Designing a minibinder against a MerR family transcriptional regulator

The target, a MerR family transcriptional regulator from Actinomycetes: MRIGELAARTGVSVRSLRYYEEQQLLAPVRSGSGQRHYPESAVARVRYIQELYSAGLGSKAVLEIMPCVLAGQADPALLEKLIAQRDRIADQVAELTATRDRLDMIIETTRKYTGTGEVCRNPLNTPGHPHESCFPPKEPDTAARMA

The starting binder, 81 residues long: GPGRRRISRAELERIYREVYPFMEDDFPALYDLIEEDYPAVLSGEGVSEEELEALRRAFPPLSNPNMFRRFIREIRAAAAA

Computed backbone of the complex, before any changes:
């Protein structure tokens, strides 16, 4: 198939397919007329390369992975690089999870003091009150203004 | 507006390496693409969301949309400094 058909079948732009070629991730076959053609297997290859880029792996890492996939074996140095990338992603997930968990605590405090008539006492509304992990309550007039 | 400036190649590379730590070897090709076809990205001005999406789709290492959004945010912050 020609590059335009490969782009259409994979959802990857022609420009991206040219970049795959520049990075030695994709190789066309020349026809008798000198035109670029791609075997049917190129579709699966392009889709697999897209998945690796989406995982945050650069062209050098993708190039190192492809022979391992074809052979069904991997070398320890590649494994170390993949673990390092996984660990960086794990750190970002941990940061987002901590942010989510903090918001969940604020939501739970807000739910507890919504419509109950109870007041969350804290240093902002009660002088001398110890530090409070709850989200500061709405300003005294906020519920009245919205009601 | 006042305070916006063109991002140098070195500054762009620093931001890129922070956002895309496993894609260092792809940076020269990215810089060439931006300088030639998307130069407004370097100034942080006048780049539409359509133009940014076109850049993201044109360069495979930028395919992750969350990493790309962070990359553009950091460029804009640097240009506004």
């Amino acid at each position: 198939m020609r590059i335009g058909e490969l782009a259409a079948r994979t959802g990857v732009s022609v420009r991206s397919l040219r970049y795959y070629e520049e990075q030695q991730l994709l190789a066309p076959v020349r026809s008798g007329s000198g035109q670029r053609h791609y075997p049917e297997s190129a579709v699966a290859r392009v889709r697999y390369i897209q998945e690796l880029y989406s995982a945050g792996l650069g062209s050098k890492a993708v190039l190192e992975i492809m022979p391992c996939v074809l052979a069904g074996q991997a070398d320890p140095a590649l494994l170390e690089k993949l673990i390092a990338q996984r660990d960086r992603i794990a750190d970002q997930v941990a940061e987002l999870t901590a942010t989510r968990d903090r918001l969940d605590m604020i939501i739970e405090t807000t739910r507890k003091y919504t419509g109950t008539g109870e007041v969350c006492r804290n240093p902002l509304n009660t002088p001398g009150h110890p530090h409070e992990s709850c989200f500061p309550p709405k300003e005294p007039d906020t519920a009245a203004r919205m009601a | 507006g006042p305070g916006r400036r063109r991002i140098s190649r070195a500054e762009l590379e620093r931001i890129y390496r922070e956002v895309y730590p496993f894609m260092e070897d792809d940076f020269p090709a990215l810089y060439d693409l931006i300088e030639e076809d998307y130069p407004a990205v370097l100034s942080g001005e006048g780049v539409s969301e359509e133009e940014l999406e076109a850049l993201r789709r044109a360069f495979p290492p930028l395919s992750n949309p969350n990493m790309f959004r962070r990359f553009i945010r950091e460029i804009r912050a640097a240009a506004a400094a």

The site includes the target's helical residues R15, S16, Y19, Y20, Y53, S59, K60, Q85 and R88, along with a loop from G56 to G58. The starting binder meets it mainly through its second helix and two loops, one around F22 and the other around P60. All structures and binding outcomes here are computed predictions, not measurements. Each candidate is made from the best design so far and compared with it.

1. Q: What does F22→W/P60→F do to the binder's predicted affinity for the target? A: It lowers it sharply, and neither change is kept. Binder F22 lies against target K81, A84, Q85 and R88, while P60 nestles among target S16, Y19, Y20 and Y53. The candidate has no reliable bound structure. Both replacements are larger and may crowd the interface, but their effects cannot be separated.

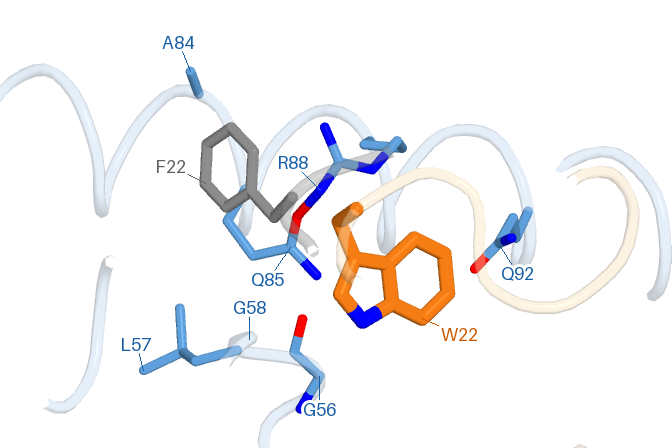
F22→W near target G58, Q85 and R88, with the old side chain gray, the new one orange and target residues blue. Each close-up shows one of several predicted models, with close polar atoms joined by dashes; the description keeps to bonds found in a majority of the models.

2. Q: Judge the P61→L variant: does predicted binding drop? A: Yes, it drops, so P61 stays. This loop proline rests against target Y19 and Y53, and with leucine the binder cannot be placed with confidence. Proline restricts the backbone and sits well against aromatic rings, so leucine may sacrifice both loop shape and fit.

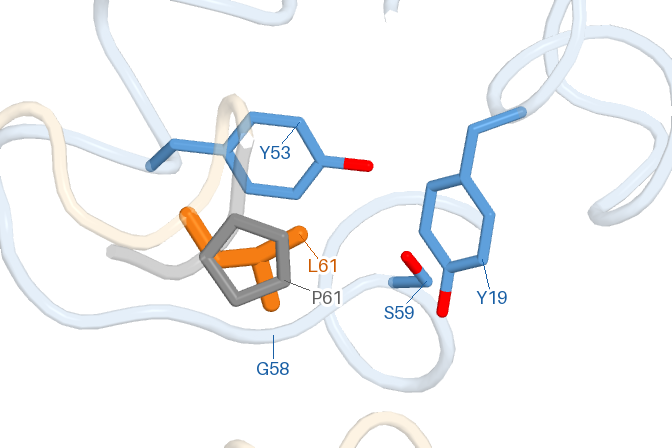
P61→L with target Y19, Y53, G58 and S59.

3. Q: Does P60→Q weaken or strengthen the binder's modelled grip? A: Neither; the grip is essentially unchanged, and the change is not adopted. Glutamine keeps proline's contacts with target S16, Y20 and Y53, trading Y19 for V12. The backbone hydrogen bond to target S16 passes from binder R57 to A58, and other contacts shift around the tyrosines. The gains and losses apparently balance.

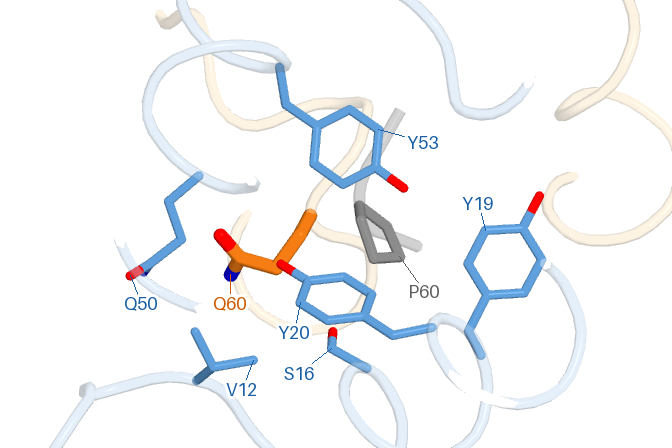
P60→Q among target V12, S16, Y19, Y20 and Y53.

4. Q: In what direction, if any, would P61→Y move predicted binding? A: Downward, and proline is retained. No dependable pose emerges to show a replacement for its contacts with target Y19 and Y53. Since an aromatic and an aliphatic side chain both fall short, proline's compact, rigid ring is probably what suits this spot.

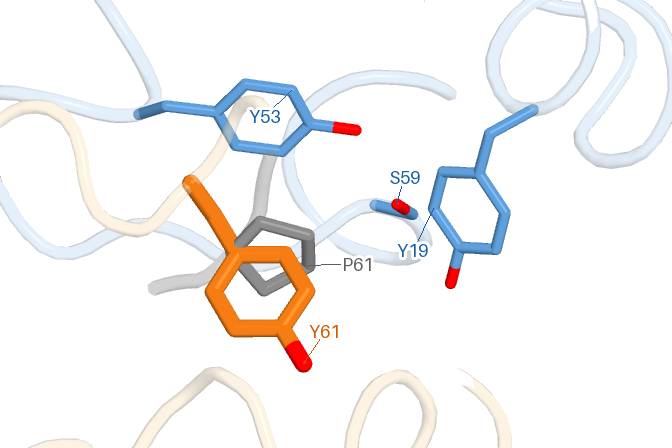
P61→Y beside target Y19, Y53 and S59.

5. Q: Is F22→G bad news for predicted binding? A: No, it's very good news, and this becomes the best design so far. Glycine gives up the phenylalanine's packing and its backbone hydrogen bond to target G58, and only grazes Q85 and R88. However, the backbone of binder E18 now hydrogen-bonds to target Q92, and that of P21 to Q85, with P21 also touching Q92. A smaller, more flexible residue may let this stretch settle against the target helix.

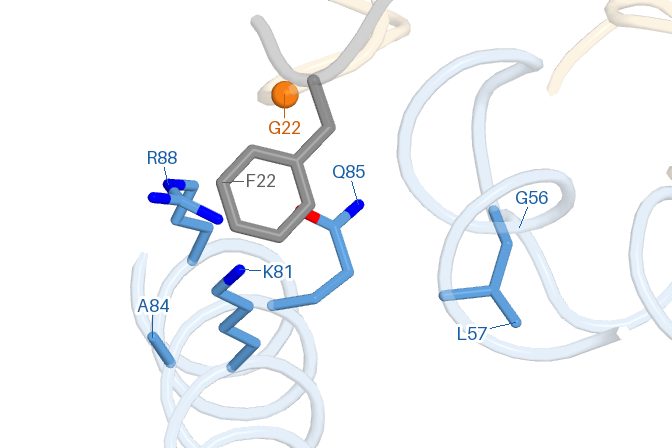
F22→G near target K81, A84, Q85 and R88.

6. Q: What does D26→S/L33→Q do to computed affinity? A: It lowers it greatly, and both changes are discarded. In the binder's second helix, D26 hydrogen-bonds to target Y19 and to both the side chain and backbone of S59, while L33 leans on target R15. The candidate yields no trustworthy complex. Serine is shorter than aspartate and glutamine more polar than leucine, so either could be responsible.

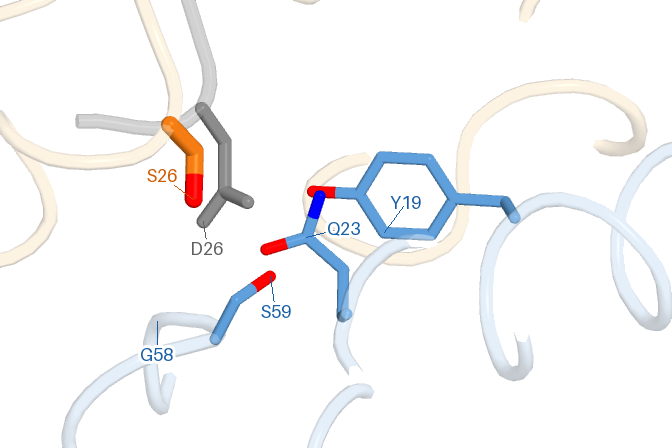
D26→S with target Y19, Q23, G58 and S59.

7. Q: Judge the M67→L variant: does modelled binding drop? A: No, it holds steady, and M67 remains. This methionine in the fifth helix touches target I89, whereas leucine just brushes Q92. Binder P61 loses contact with target Y19, S63 with Y53, and N64 its hydrogen bond to the S54 backbone. The contacts do not explain why these losses cost so little.

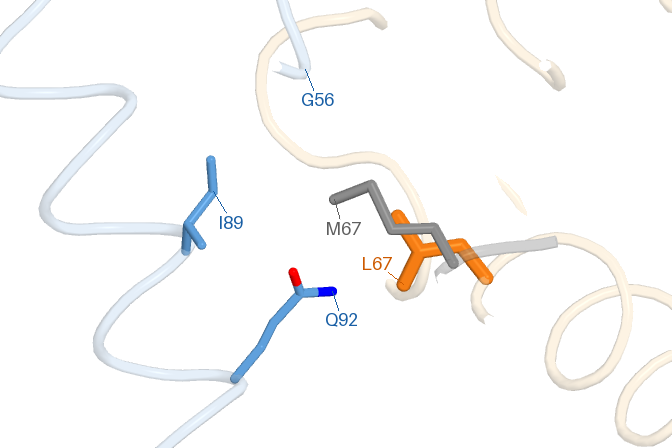
M67→L near target G56, I89 and Q92.

8. Q: Would D25→S weaken or strengthen the predicted grip? A: Neither to any meaningful degree, so D25 stays. It forms a salt bridge with target K60 in the starting design, but in the best design so far it hardly reaches that lysine, and the same goes for serine. Binder M67 also slips off target I89. The charge at position 25 seems dispensable here.

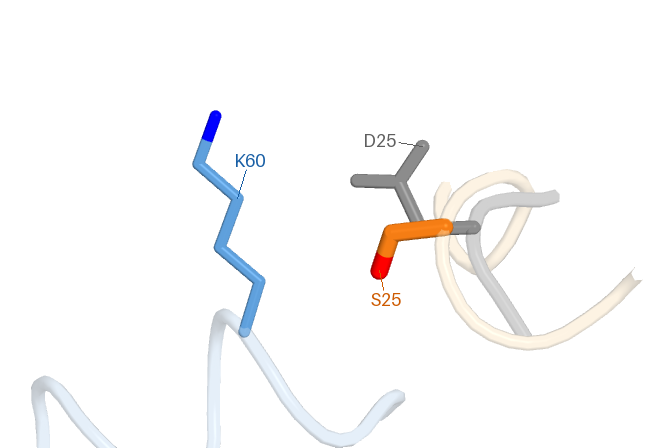
D25→S beside target K60.

9. Q: In what direction, if any, would G22→F/M23→Q move computed binding? A: Steeply downward, and the pair is rejected. The restored phenylalanine contacts target Q85. Glutamine, like methionine, lies along target L57 and G58, and it adds a hydrogen bond to the G56 backbone. But the backbone bonds from binder E18 and P21 to target Q92 and Q85 disappear. Undoing F22→G plausibly explains much of the fall, though glutamine's share is unknown.

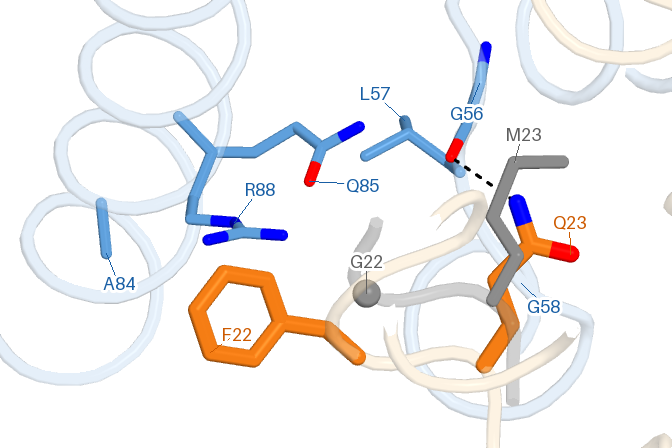
G22→F/M23→Q with target G56, L57, G58, Q85 and R88.

10. Q: Is D26→R bad news for modelled binding? A: Yes, very bad news, and aspartate is kept. No credible bound arrangement is found with arginine. A short carboxylate can accept hydrogen bonds from target Y19 and S59, whereas arginine is long, positive and a donor, so it probably cannot take over that role.

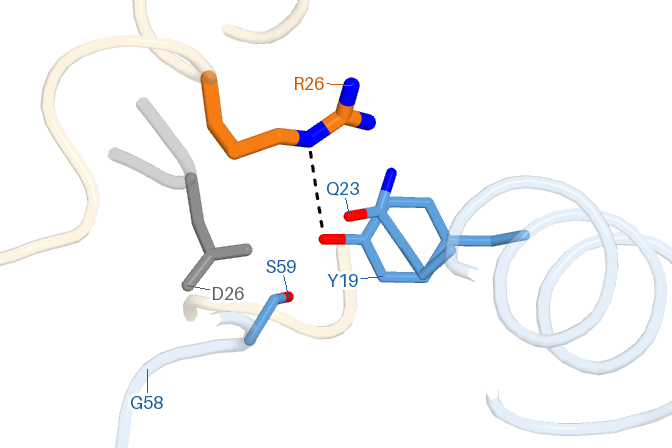
D26→R near target Y19, Q23 and S59.

11. Q: What does M23→A do to predicted affinity? A: It raises it, and the change joins F22→G in the best design so far. Methionine covers target G56, L57 and G58, while alanine only skims G58. Binder P21 also loses touch with target Q92, and M67 with I89. These losses do not account for the gain; perhaps the loop sits more easily with less bulk.

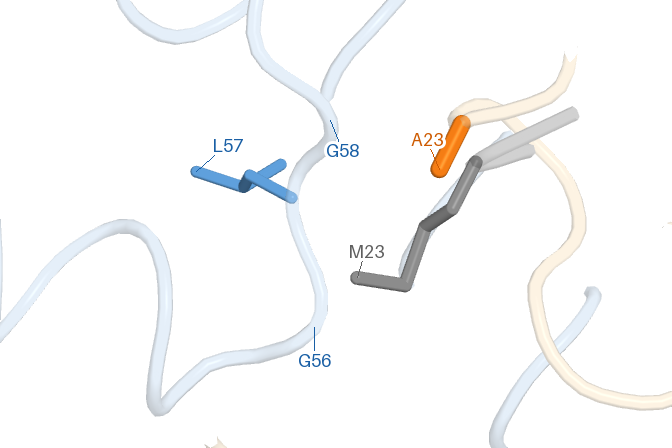
M23→A beside target G56, L57 and G58.

12. Q: Judge the S8→T/A58→D variant: does computed binding drop? A: No, it climbs, and both changes are carried forward. Binder position 8 has no consistent target contact with either residue. In the fourth helix, A58 touches target R15 and bonds to S16 through its backbone; aspartate keeps the R15 contact and hydrogen-bonds to target S13 instead. A carboxylate suits a hydroxyl with an arginine nearby, but neither change is tested alone, so the credit stays with the pair.

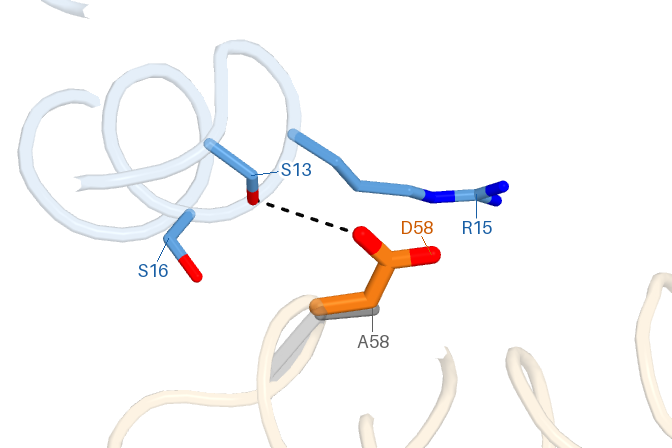
A58→D with target S13, R15 and S16.

13. Q: Does F59→K weaken or strengthen the modelled grip? A: It weakens it greatly, so F59 stays. Both side chains touch target Y19, but with lysine, binder A29 loses Y19, L33 loses target R15, and R57 loses its backbone bond to target S13. New contacts from binder V19 to target Q92 and from M67 to I89 do not compensate. The aromatic ring may brace this part of the interface in a way a flexible, charged chain cannot.

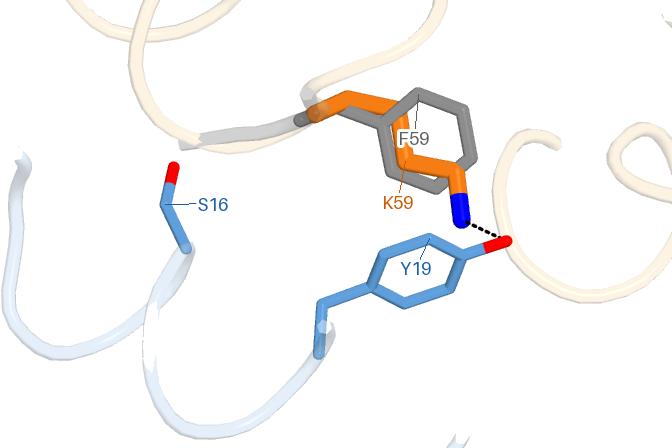
F59→K near target S16 and Y19.

14. Q: In what direction, if any, would D26→I move predicted binding? A: Far downward, and D26 is again retained. The binder's position on the target becomes uncertain. Isoleucine's side chain cannot hydrogen-bond to target Y19 or S59. Together with the arginine result, this suggests that the spot needs a short hydrogen-bond acceptor.

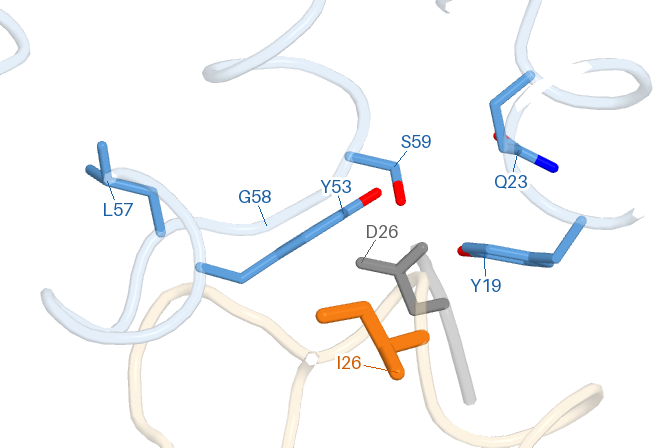
D26→I among target Y19, Y53, G58 and S59.

15. Q: Is R70→Q bad news for computed binding? A: It is neither good nor bad, and the change is left out. Arginine and glutamine at this fifth-helix position both make only glancing contact with target Q92, so the positive charge appears to contribute little.

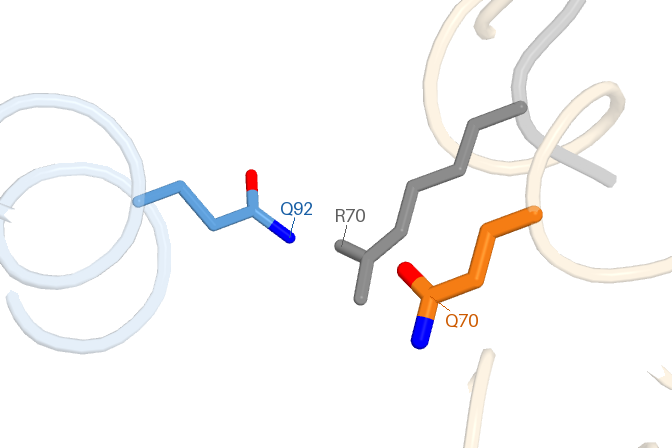
R70→Q beside target Q92.

16. Q: What does A29→E do to predicted affinity? A: Nothing meaningful; it holds steady, and A29 stays. Glutamate preserves this second-helix contact with target Y19 but brings a negative charge close to target E22. Any repulsion seems small or offset, perhaps because the side chain can turn toward solvent.

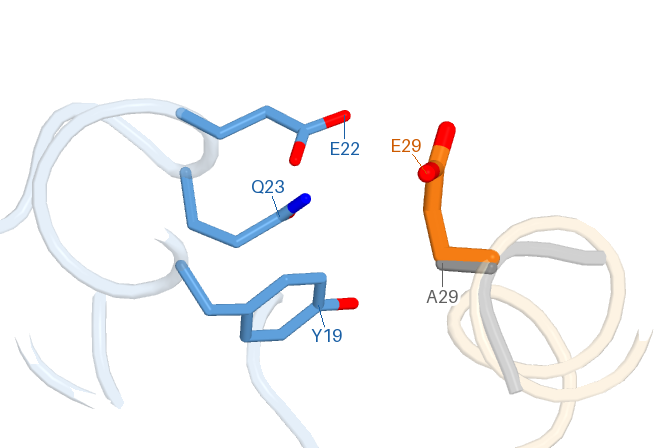
A29→E with target Y19, E22 and Q23.

The best design overall is candidate 12, which carries S8→T/F22→G/M23→A/A58→D. It has a confidently modelled interface and is predicted to bind far better than the start.

Its sequence: GPGRRRITRAELERIYREVYPGAEDDFPALYDLIEEDYPAVLSGEGVSEEELEALRRDFPPLSNPNMFRRFIREIRAAAAA

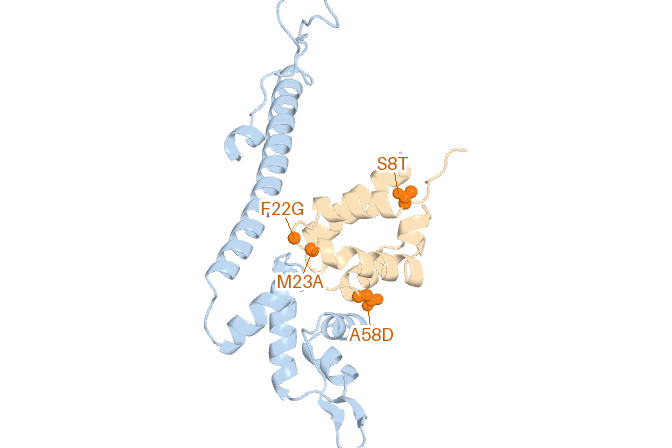
The whole final complex, with the target pale blue, the binder pale orange and side chains that differ from the start as orange spheres.

The predictions favor a binder organized around target Y19. They call for aspartate at binder position 26, bonding to Y19 and S59, phenylalanine at 59 against Y19, and proline at 61 against Y19 and Y53. P60 fills the neighboring space, though glutamine is tolerated there. Around target S13, R15 and S16, the favored design uses L33 for packing, D37 for a salt bridge, and D58 and the R57 backbone for hydrogen bonds, although none of these is tested alone.

At binder positions 22 and 23, the predictions favor small residues, glycine and alanine, with the nearby backbone of E18 and P21 bonding to target Q92 and Q85. Positions 25, 29, 67 and 70 tolerate the replacements tried, without gain. They advise against bulk at 22 and 23, arginine or isoleucine at 26, lysine at 59, and leucine or tyrosine at 61.